The binder covered a patch of helix, strand and neighboring loop on an N-acetyltransferase domain-containing protein from Thermoplasmatales. This surface mixed exposed isoleucines with charged side chains and accessible backbone groups. Every structure and every effect on binding described here came from computation, with nothing measured at the bench.

Target sequence: MSVVVKKLVEEDAEIVQEIATASWNFTYKGIYDYEYIEHWLTDHYSLEGIKKDLRKSLSEDGLLFLGAFTDSLCVGFMECKFSHGEADLLRLYVRPEKVGQGYGKALLQHAENLFVKHSIKKCILEVNLKNSRAIIFYKNFGFRITEIRDDDYLMVKDYQTF

Starting binder sequence: SPMTPEQQEVEYQIRQARRTIALLREMYRALTDADDRASILDEIYYQRANLARLKARREAGGGEPSAEDERDRR

Predicted complex (target, then binder):
Amino acid sequence: MSVVVKKLVEEDAEIVQEIATASWNFTYKGIYDYEYIEHWLTDHYSLEGIKKDLRKSLSEDGLLFLGAFTDSLCVGFMECKFSHGEADLLRLYVRPEKVGQGYGKALLQHAENLFVKHSIKKCILEVNLKNSRAIIFYKNFGFRITEIRDDDYLMVKDYQTF
Amino acid sequence: SPMTPEQQEVEYQIRQARRTIALLREMYRALTDADDRASILDEIYYQRANLARLKARREAGGGEPSAEDERDRR
Repeated sequence: MSVVVKKLVEEDAEIVQEIATASWNFTYKGIYDYEYIEHWLTDHYSLEGIKKDLRKSLSEDGLLFLGAFTDSLCVGFMECKFSHGEADLLRLYVRPEKVGQGYGKALLQHAENLFVKHSIKKCILEVNLKNSRAIIFYKNFGFRITEIRDDDYLMVKDYQTF
Repeated sequence: SPMTPEQQEVEYQIRQARRTIALLREMYRALTDADDRASILDEIYYQRANLARLKARREAGGGEPSAEDERDRR
């Protein structure tokens, strides 16, 4: 399997929205009701909002917006921000039909190579308590649960750097 | 007498660890894949070790064991 991970550009906004819509409906069906999912996608995954974040990621604001590609098809994306030795993993989604094929791992490994280069000491994320697939994925990638905040686990991975 | 901020933080962390373990046990019971179950069981053991360390901190800080401590031994 040939996977290319690279920074997304503003022109990728529609692909990001498509993946987010499909992934949210797949992941949170049975956790959130339909109206909540639709409101969240409308509020947080508008094309203009995605374009703004993609433009910002190409500046020097410490926002990283990556896509995973196989055969020139974008199958997943990841958004994180980092500064002052810490990273926040904001979003990581893979097309539902491509889950479990290593694309999430490829995205996260690429980001971690950049974390090491930039002396990041820890990465933090939040994941819904009922999202067992994601919790297991992050646990296997070396994250540990440190706290419960509302309906989410806070998970942390520490990087021992010199 | 009221608890110090340190005692409050330790008690908060104990409550967090207990809730985490309970939720992980629920997830473990719902899973069927052997590798997924093993991964969650490893996290449960990690959290139980964390809980034991927190209880030791509470006692070193003058805190008293609670009835909930009996439930944690499962």

The 74-residue minibinder met the target mainly through two helices. Helix 1 lay against target Leu129, Ser132, Ile145, Glu147 and Ile148, while helix 2 reached target Ile136, Lys139, Asn140, Arg144 and the backbone of Ile145. Each step made one or more substitutions in the binder and was compared with the parent, the best design up to that point.

## Step 1: p.Leu24Tyr

With p.Leu24Tyr, predicted binding was much weaker. In the parent, Leu24 on helix 1 rested against target Ile145, pairing two aliphatic side chains. The tyrosine variant could not be placed on the target with confidence. A long, rigid ring tipped with a hydroxyl probably did not fit the space that leucine had occupied.

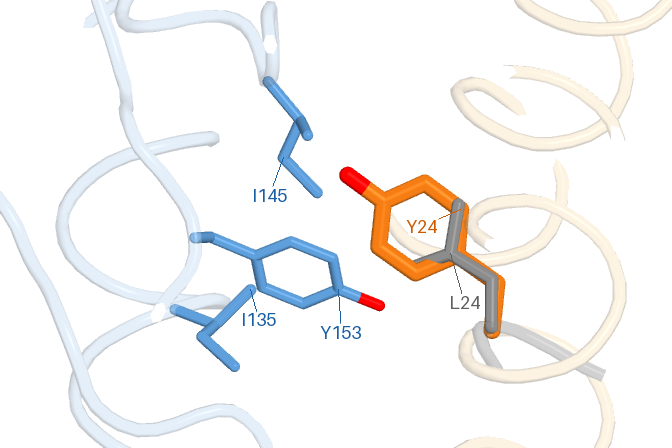
Close-up of p.Leu24Tyr laid onto the parent's pose near target Ile135, Ile145 and Tyr153, with the old side chain gray, the new one orange and target residues blue. In every panel, a dashed line is a polar contact in that particular model; the text goes by what most predictions agree on, which may be fewer bonds.

## Step 2: p.Arg37Lys

The p.Arg37Lys variant ranked better and became the parent. Position 37 lay on helix 2, and neither arginine nor lysine made a lasting contact with the target. The exchange kept the positive charge while replacing a guanidinium group with a smaller amine. The contacts did not explain the gain.

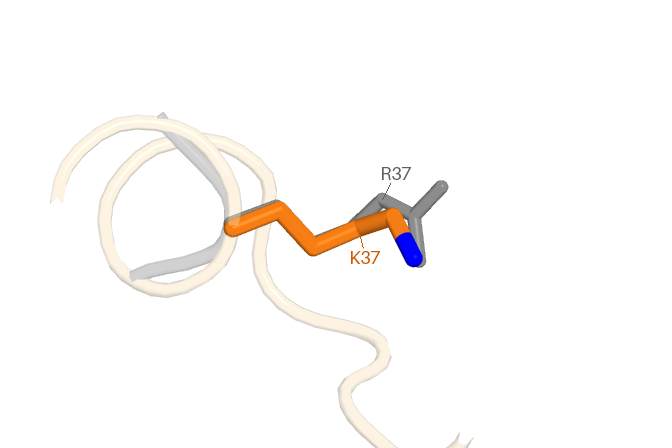
Close-up of p.Arg37Lys, with no target residue near enough to be drawn.

## Step 3: p.Ser39Arg/p.Ile40Val/p.Tyr46Trp

Together, p.Ser39Arg/p.Ile40Val/p.Tyr46Trp were far inferior by the score. All three positions lay on helix 2, where Ser39 had hydrogen-bonded to target Asn140, Ile40 had touched target Ile136, and Tyr46 had leaned on target Arg144. No reliable complex emerged for the variant. Arginine brought bulk and positive charge toward target Lys139, valine shortened a hydrophobic side chain, and tryptophan enlarged a ring. Any of these could have contributed, and their effects could not be separated.

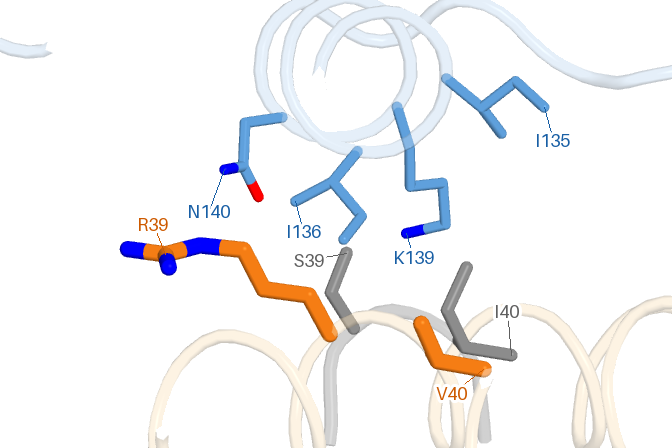
Close-up of p.Ser39Arg and p.Ile40Val with target Ile135, Ile136, Lys139 and Asn140.

## Step 4: p.Gln47Glu

Substitution p.Gln47Glu ranked much worse. Gln47 on helix 2 had formed a hydrogen bond to the backbone of target Ile145, whereas the glutamate variant had no dependable binding arrangement. The two side chains are nearly the same shape, but glutamine can donate a hydrogen bond and ionized glutamate cannot. Losing that donor, or placing a negative charge against the strand, was a likely cause.

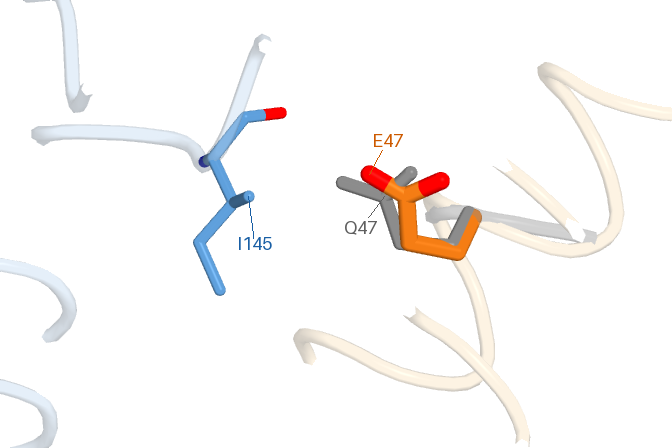
Close-up of p.Gln47Glu laid onto the parent's pose beside target Ile145.

## Step 5: p.Met27Thr

For p.Met27Thr, predicted binding was far weaker than for the parent. Met27 had extended from helix 1 to lie against target Ser132, and with threonine the position of the binder became uncertain. Methionine is long and flexible enough to follow an uneven surface. The short, polar threonine probably could not bridge the same distance.

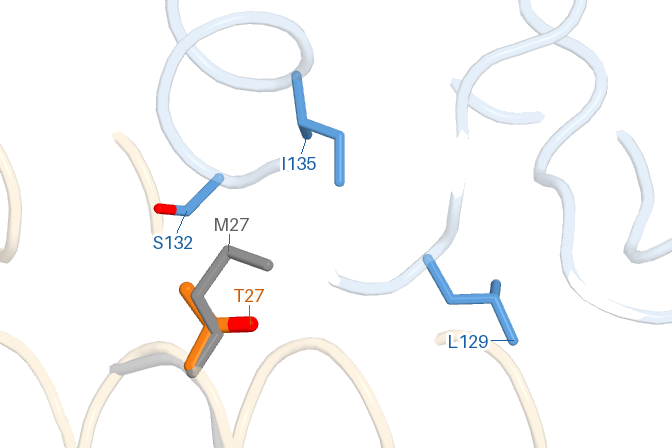
Close-up of p.Met27Thr laid onto the parent's pose near target Leu129, Ser132 and Ile135.

## Step 6: p.Ile40Glu

The p.Ile40Glu design was markedly inferior by the score. Ile40 on helix 2 had sat against target Ile136, which glutamate only grazed. Binder Glu43 also stopped packing against target Arg144. A carboxylate is costly to remove from water and gains little from an isoleucine, so this spot appeared to need a nonpolar side chain.

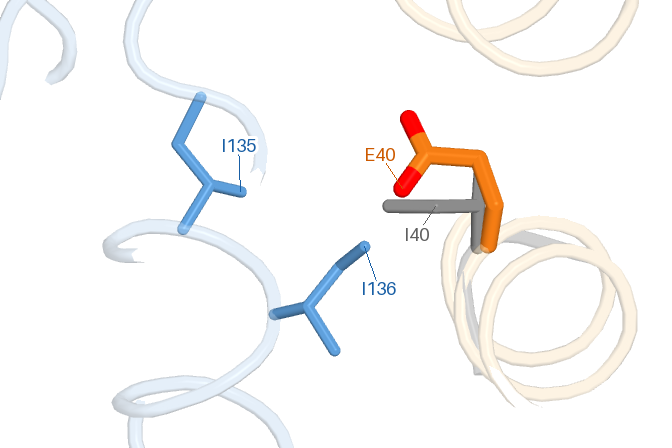
Close-up of p.Ile40Glu with target Ile135 and Ile136.

## Step 7: p.Gln16Leu

After p.Gln16Leu, the design ranked far worse. Gln16 on helix 1 had both nestled against target Ile148 and hydrogen-bonded to its backbone. The leucine variant yielded no trustworthy model of the complex. Leucine might seem a natural partner for isoleucine, but its side chain cannot form hydrogen bonds, which suggested that glutamine's amide mattered more here than added hydrophobicity.

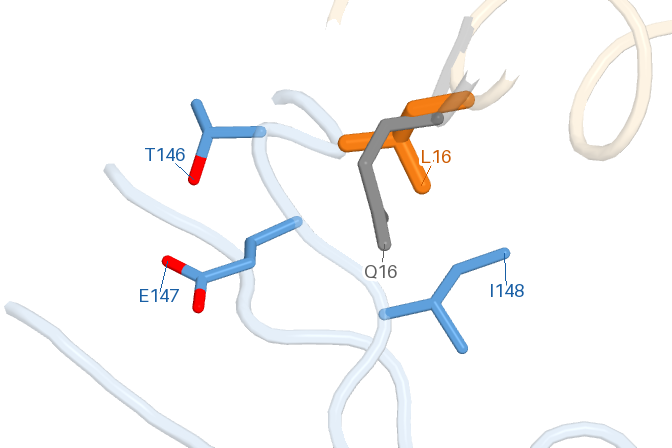
Close-up of p.Gln16Leu with target Thr146, Glu147 and Ile148.

## Step 8: p.Glu43Tyr

Predicted binding became much weaker with p.Glu43Tyr. Glu43 on helix 2 had lain against target Lys139, Arg144 and Ile145, forming a salt bridge with Arg144 and a hydrogen bond to the backbone of Ile145. With tyrosine, the binder found no convincing placement. The neutral ring could not replace the charge pairing and was probably too bulky to reproduce the backbone bond.

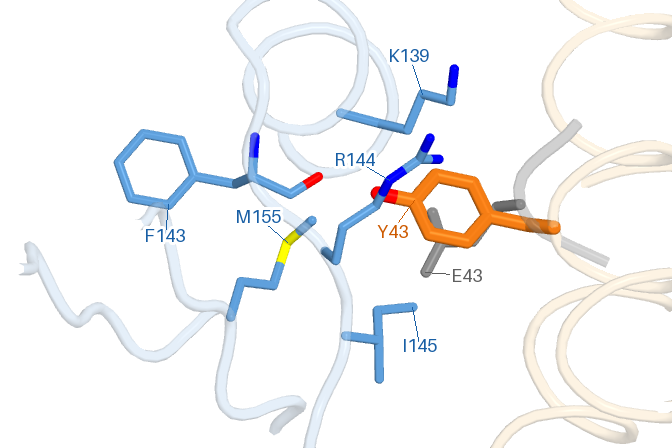
Close-up of p.Glu43Tyr laid onto the parent's pose near target Lys139, Phe143, Arg144, Ile145 and Met155.

## Step 9: p.Thr20Ile

Substitution p.Thr20Ile gave stronger predicted binding and was carried forward alongside Lys37. Thr20 on helix 1 had touched only target Ile145. Isoleucine kept that contact and also reached target Glu147, Ile148 and Tyr153. Both residues branch at the beta carbon, but isoleucine carries an ethyl group in place of the hydroxyl. It seemed to fill the space against the strands more completely with nonpolar surface.

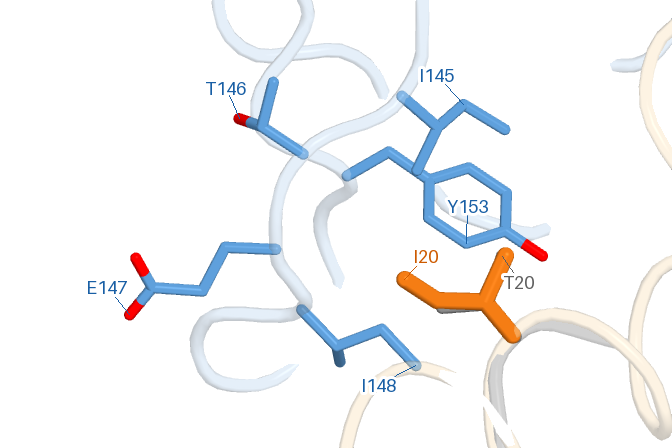
Close-up of p.Thr20Ile with target Ile145, Thr146, Glu147, Ile148 and Tyr153.

## Step 10: p.Met3Leu

The p.Met3Leu variant ranked about level with the parent and was not kept. Position 3 lay in a loop at the binder's N terminus and had no persistent target contact with either residue. Exchanging one hydrophobic side chain for another there apparently had little bearing on the interface.

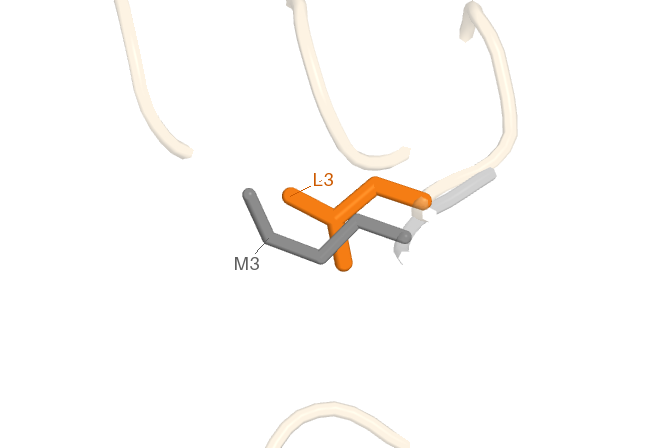
Close-up of p.Met3Leu, with no target residue within drawing range.

## Step 11: p.Asp35Glu

With p.Asp35Glu, predicted binding was essentially unchanged, and the parent stayed. Neither acid at this position early in helix 2 engaged the target consistently. The extra methylene preserved the charge and brought no new partner within reach.

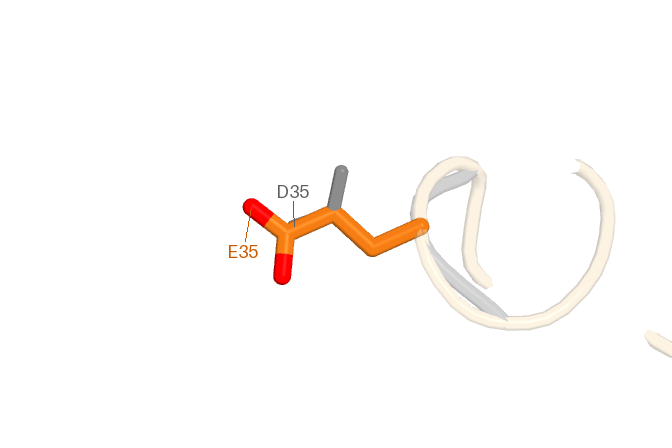
Close-up of p.Asp35Glu, with no target residue close enough to appear.

## Step 12: p.Asp36Ser

Substitution p.Asp36Ser ranked far worse. Asp36 on helix 2 had rested on target Ile136, but serine made no stable contact. The binder shifted on the target, and its Leu23 lost contact with target Tyr153. Aspartate is an unusual partner for isoleucine, so its contribution may have come from its size or from steadying the start of the helix. The change on helix 1 suggested that a small local loss could alter how the whole binder was seated.

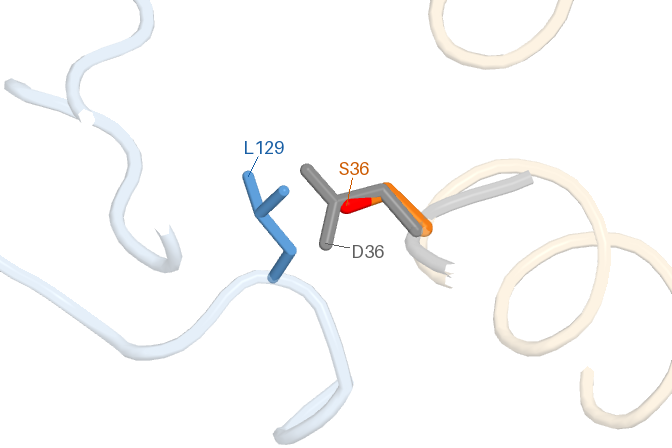
Close-up of p.Asp36Ser with the parent binder laid onto the new pose, showing target Leu129.

## Step 13: p.Leu31Val

By the score, p.Leu31Val was comparable to the parent, so it was not adopted. Leu31, in the loop between the helices, had touched target Ile136. The shorter valine lost that contact, while binder Met27 gained one with target Ile135. The gain may have offset the loss, or the loop contact may have contributed little.

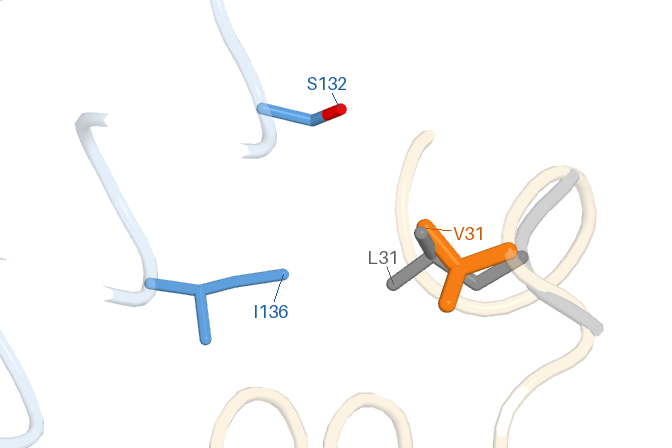
Close-up of p.Leu31Val with target Ser132 and Ile136.

## Step 14: p.Glu43Arg

The p.Glu43Arg design was greatly inferior by the score. No well-defined complex was obtained once Glu43, with its salt bridge to target Arg144 and its bond to the target Ile145 backbone, was replaced. Arginine would have set a positive charge beside target Lys139 and Arg144, making repulsion likely. Since neutral tyrosine had also fared badly, the simplest common explanation was loss of the carboxylate.

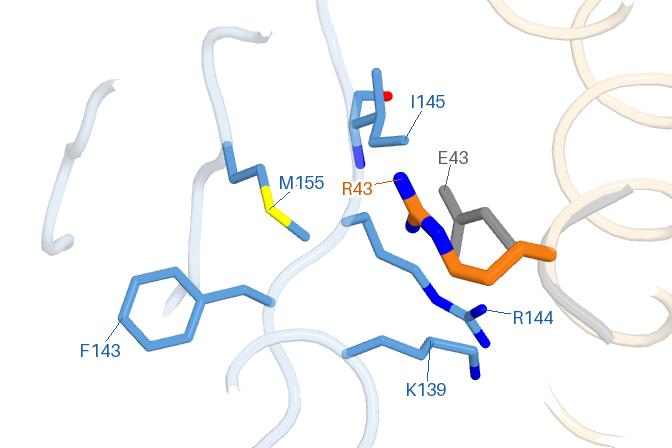
Close-up of p.Glu43Arg laid onto the parent's pose near target Lys139, Phe143, Arg144, Ile145 and Met155.

## Step 15: p.Tyr46Phe

Substitution p.Tyr46Phe left the ranking much the same, and tyrosine was retained. On helix 2, phenylalanine lay against target Arg144 just as tyrosine had. An aromatic face suits both the aliphatic stem and the flat charged tip of arginine, and the hydroxyl appeared dispensable.

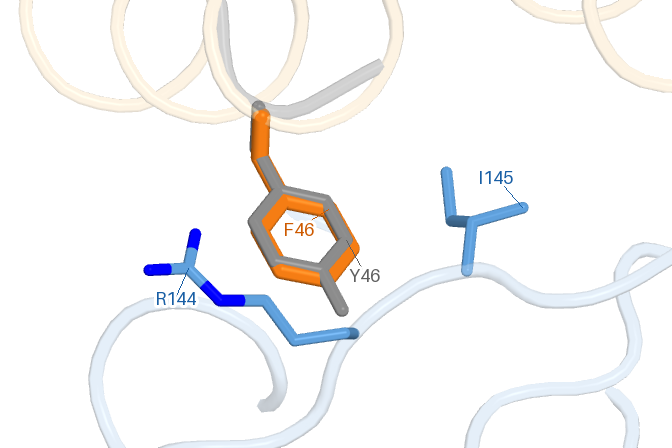
Close-up of p.Tyr46Phe with target Arg144 and Ile145.

## Step 16: p.Leu23Gln/p.Leu24Trp/p.Glu43Asp

The combination p.Leu23Gln/p.Leu24Trp/p.Glu43Asp gave far weaker predicted binding. On helix 1, Leu23 had contacted target Leu129 and Tyr153, and Leu24 had contacted target Ile145. On helix 2, Glu43 had tied into target Arg144 and the Ile145 backbone. The variant could not be confidently positioned. Glutamine made a nonpolar contact polar, tryptophan added a large ring where tyrosine had already done poorly, and aspartate kept the charge with less reach. Each was a plausible liability, but none was tested alone.

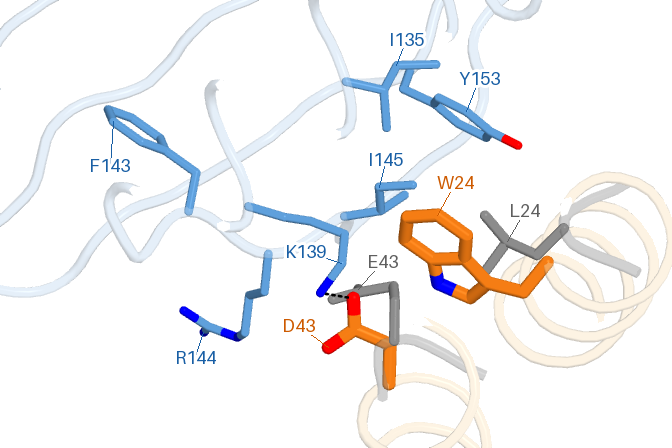
Close-up of p.Glu43Asp and p.Leu24Trp with target Ile135, Lys139, Phe143, Arg144, Ile145 and Tyr153.

## Step 17: p.Ile20Leu

With p.Ile20Leu, the design ranked much worse. Leucine on helix 1 still touched target Ile145 and Tyr153 but no longer met Glu147 or Ile148. Binder Tyr12 lost its hydrogen bond to target Glu147, and binder Leu24 came away from target Ile145. A new salt bridge between binder Glu43 and target Lys139 did not make up the difference. Leucine has the same composition as isoleucine but branches one carbon farther out, so shape appeared to matter here as well as hydrophobicity.

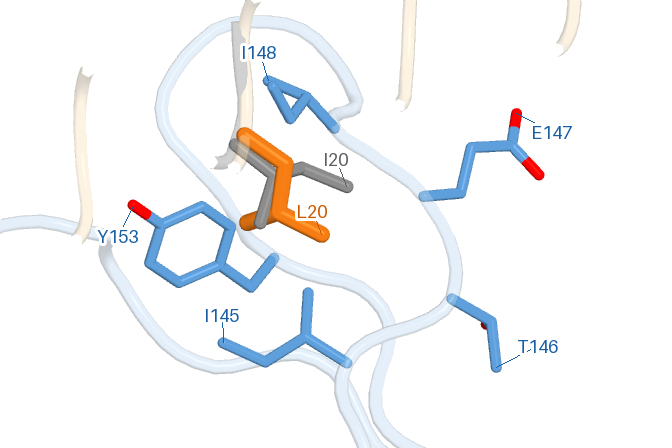
Close-up of p.Ile20Leu with target Ile145, Thr146, Glu147, Ile148 and Tyr153.

## Step 18: p.Glu9Arg/p.Ala34Pro/p.Gly61Val

The p.Glu9Arg/p.Ala34Pro/p.Gly61Val variant was superior by the score and replaced the parent. Position 9 lay on helix 1, and positions 34 and 61 lay toward opposite ends of helix 2. None held a sustained contact with the target before or after, so the interface offered no explanation. Proline can suit the first turn of a helix, and valine restricts the backbone more than glycine, but no single substitution could be credited.

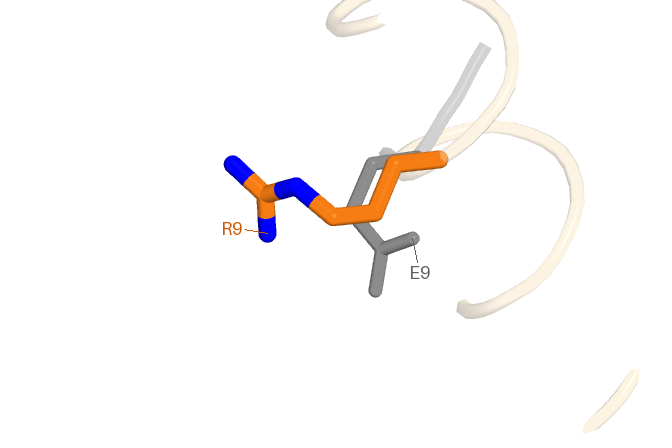
Close-up of p.Glu9Arg, with no target residue near enough to be shown.

## The final design

The best design overall carried p.Glu9Arg/p.Thr20Ile/p.Ala34Pro/p.Arg37Lys/p.Gly61Val. It ranked far better than the starting binder, and its interface was predicted with confidence. Of the substituted residues, only Ile20 was in steady contact with the target.

Final binder sequence: SPMTPEQQRVEYQIRQARRIIALLREMYRALTDPDDKASILDEIYYQRANLARLKARREAVGGEPSAEDERDRR

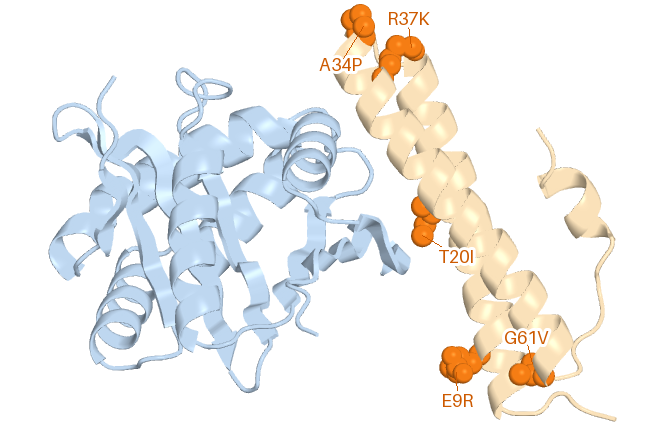
The whole final complex, with the target pale blue, the binder pale orange and side chains that differ from the start as orange spheres.

## What the predictions favored

The predictions favored closely fitted nonpolar side chains over the target's hydrophobic patches. Binder position 20 did best with isoleucine, which spanned the strand surface from target Ile145 to Tyr153. Leu24 against target Ile145, Met27 against target Ser132 and Ile40 against target Ile136 were also preferred to their replacements. The changes to avoid were a large ring at position 24, a short polar residue at 27, an acid at 40, and even the isomer leucine at 20.

Around this core, the models favored specific polar partners. Glutamines at binder positions 16 and 47 bonded to the backbone of target Ile148 and Ile145, and neither leucine at 16 nor glutamate at 47 could stand in. Glu43 served both target Arg144 and the Ile145 backbone, with aromatic and basic replacements strongly disfavored. Asp36 was preferred to serine, while position 46 accepted tyrosine or phenylalanine and loop position 31 tolerated valine.

Binder Tyr12, Arg19, Leu23, Ser39 and Asp42 completed the interface, with Asp42 pairing with target Lys139 and Arg144, but none was varied alone. Overall, the predictions favored keeping the backbone hydrogen bonds and the acids facing the target's basic patch, and matching nonpolar side chains to the surface by shape.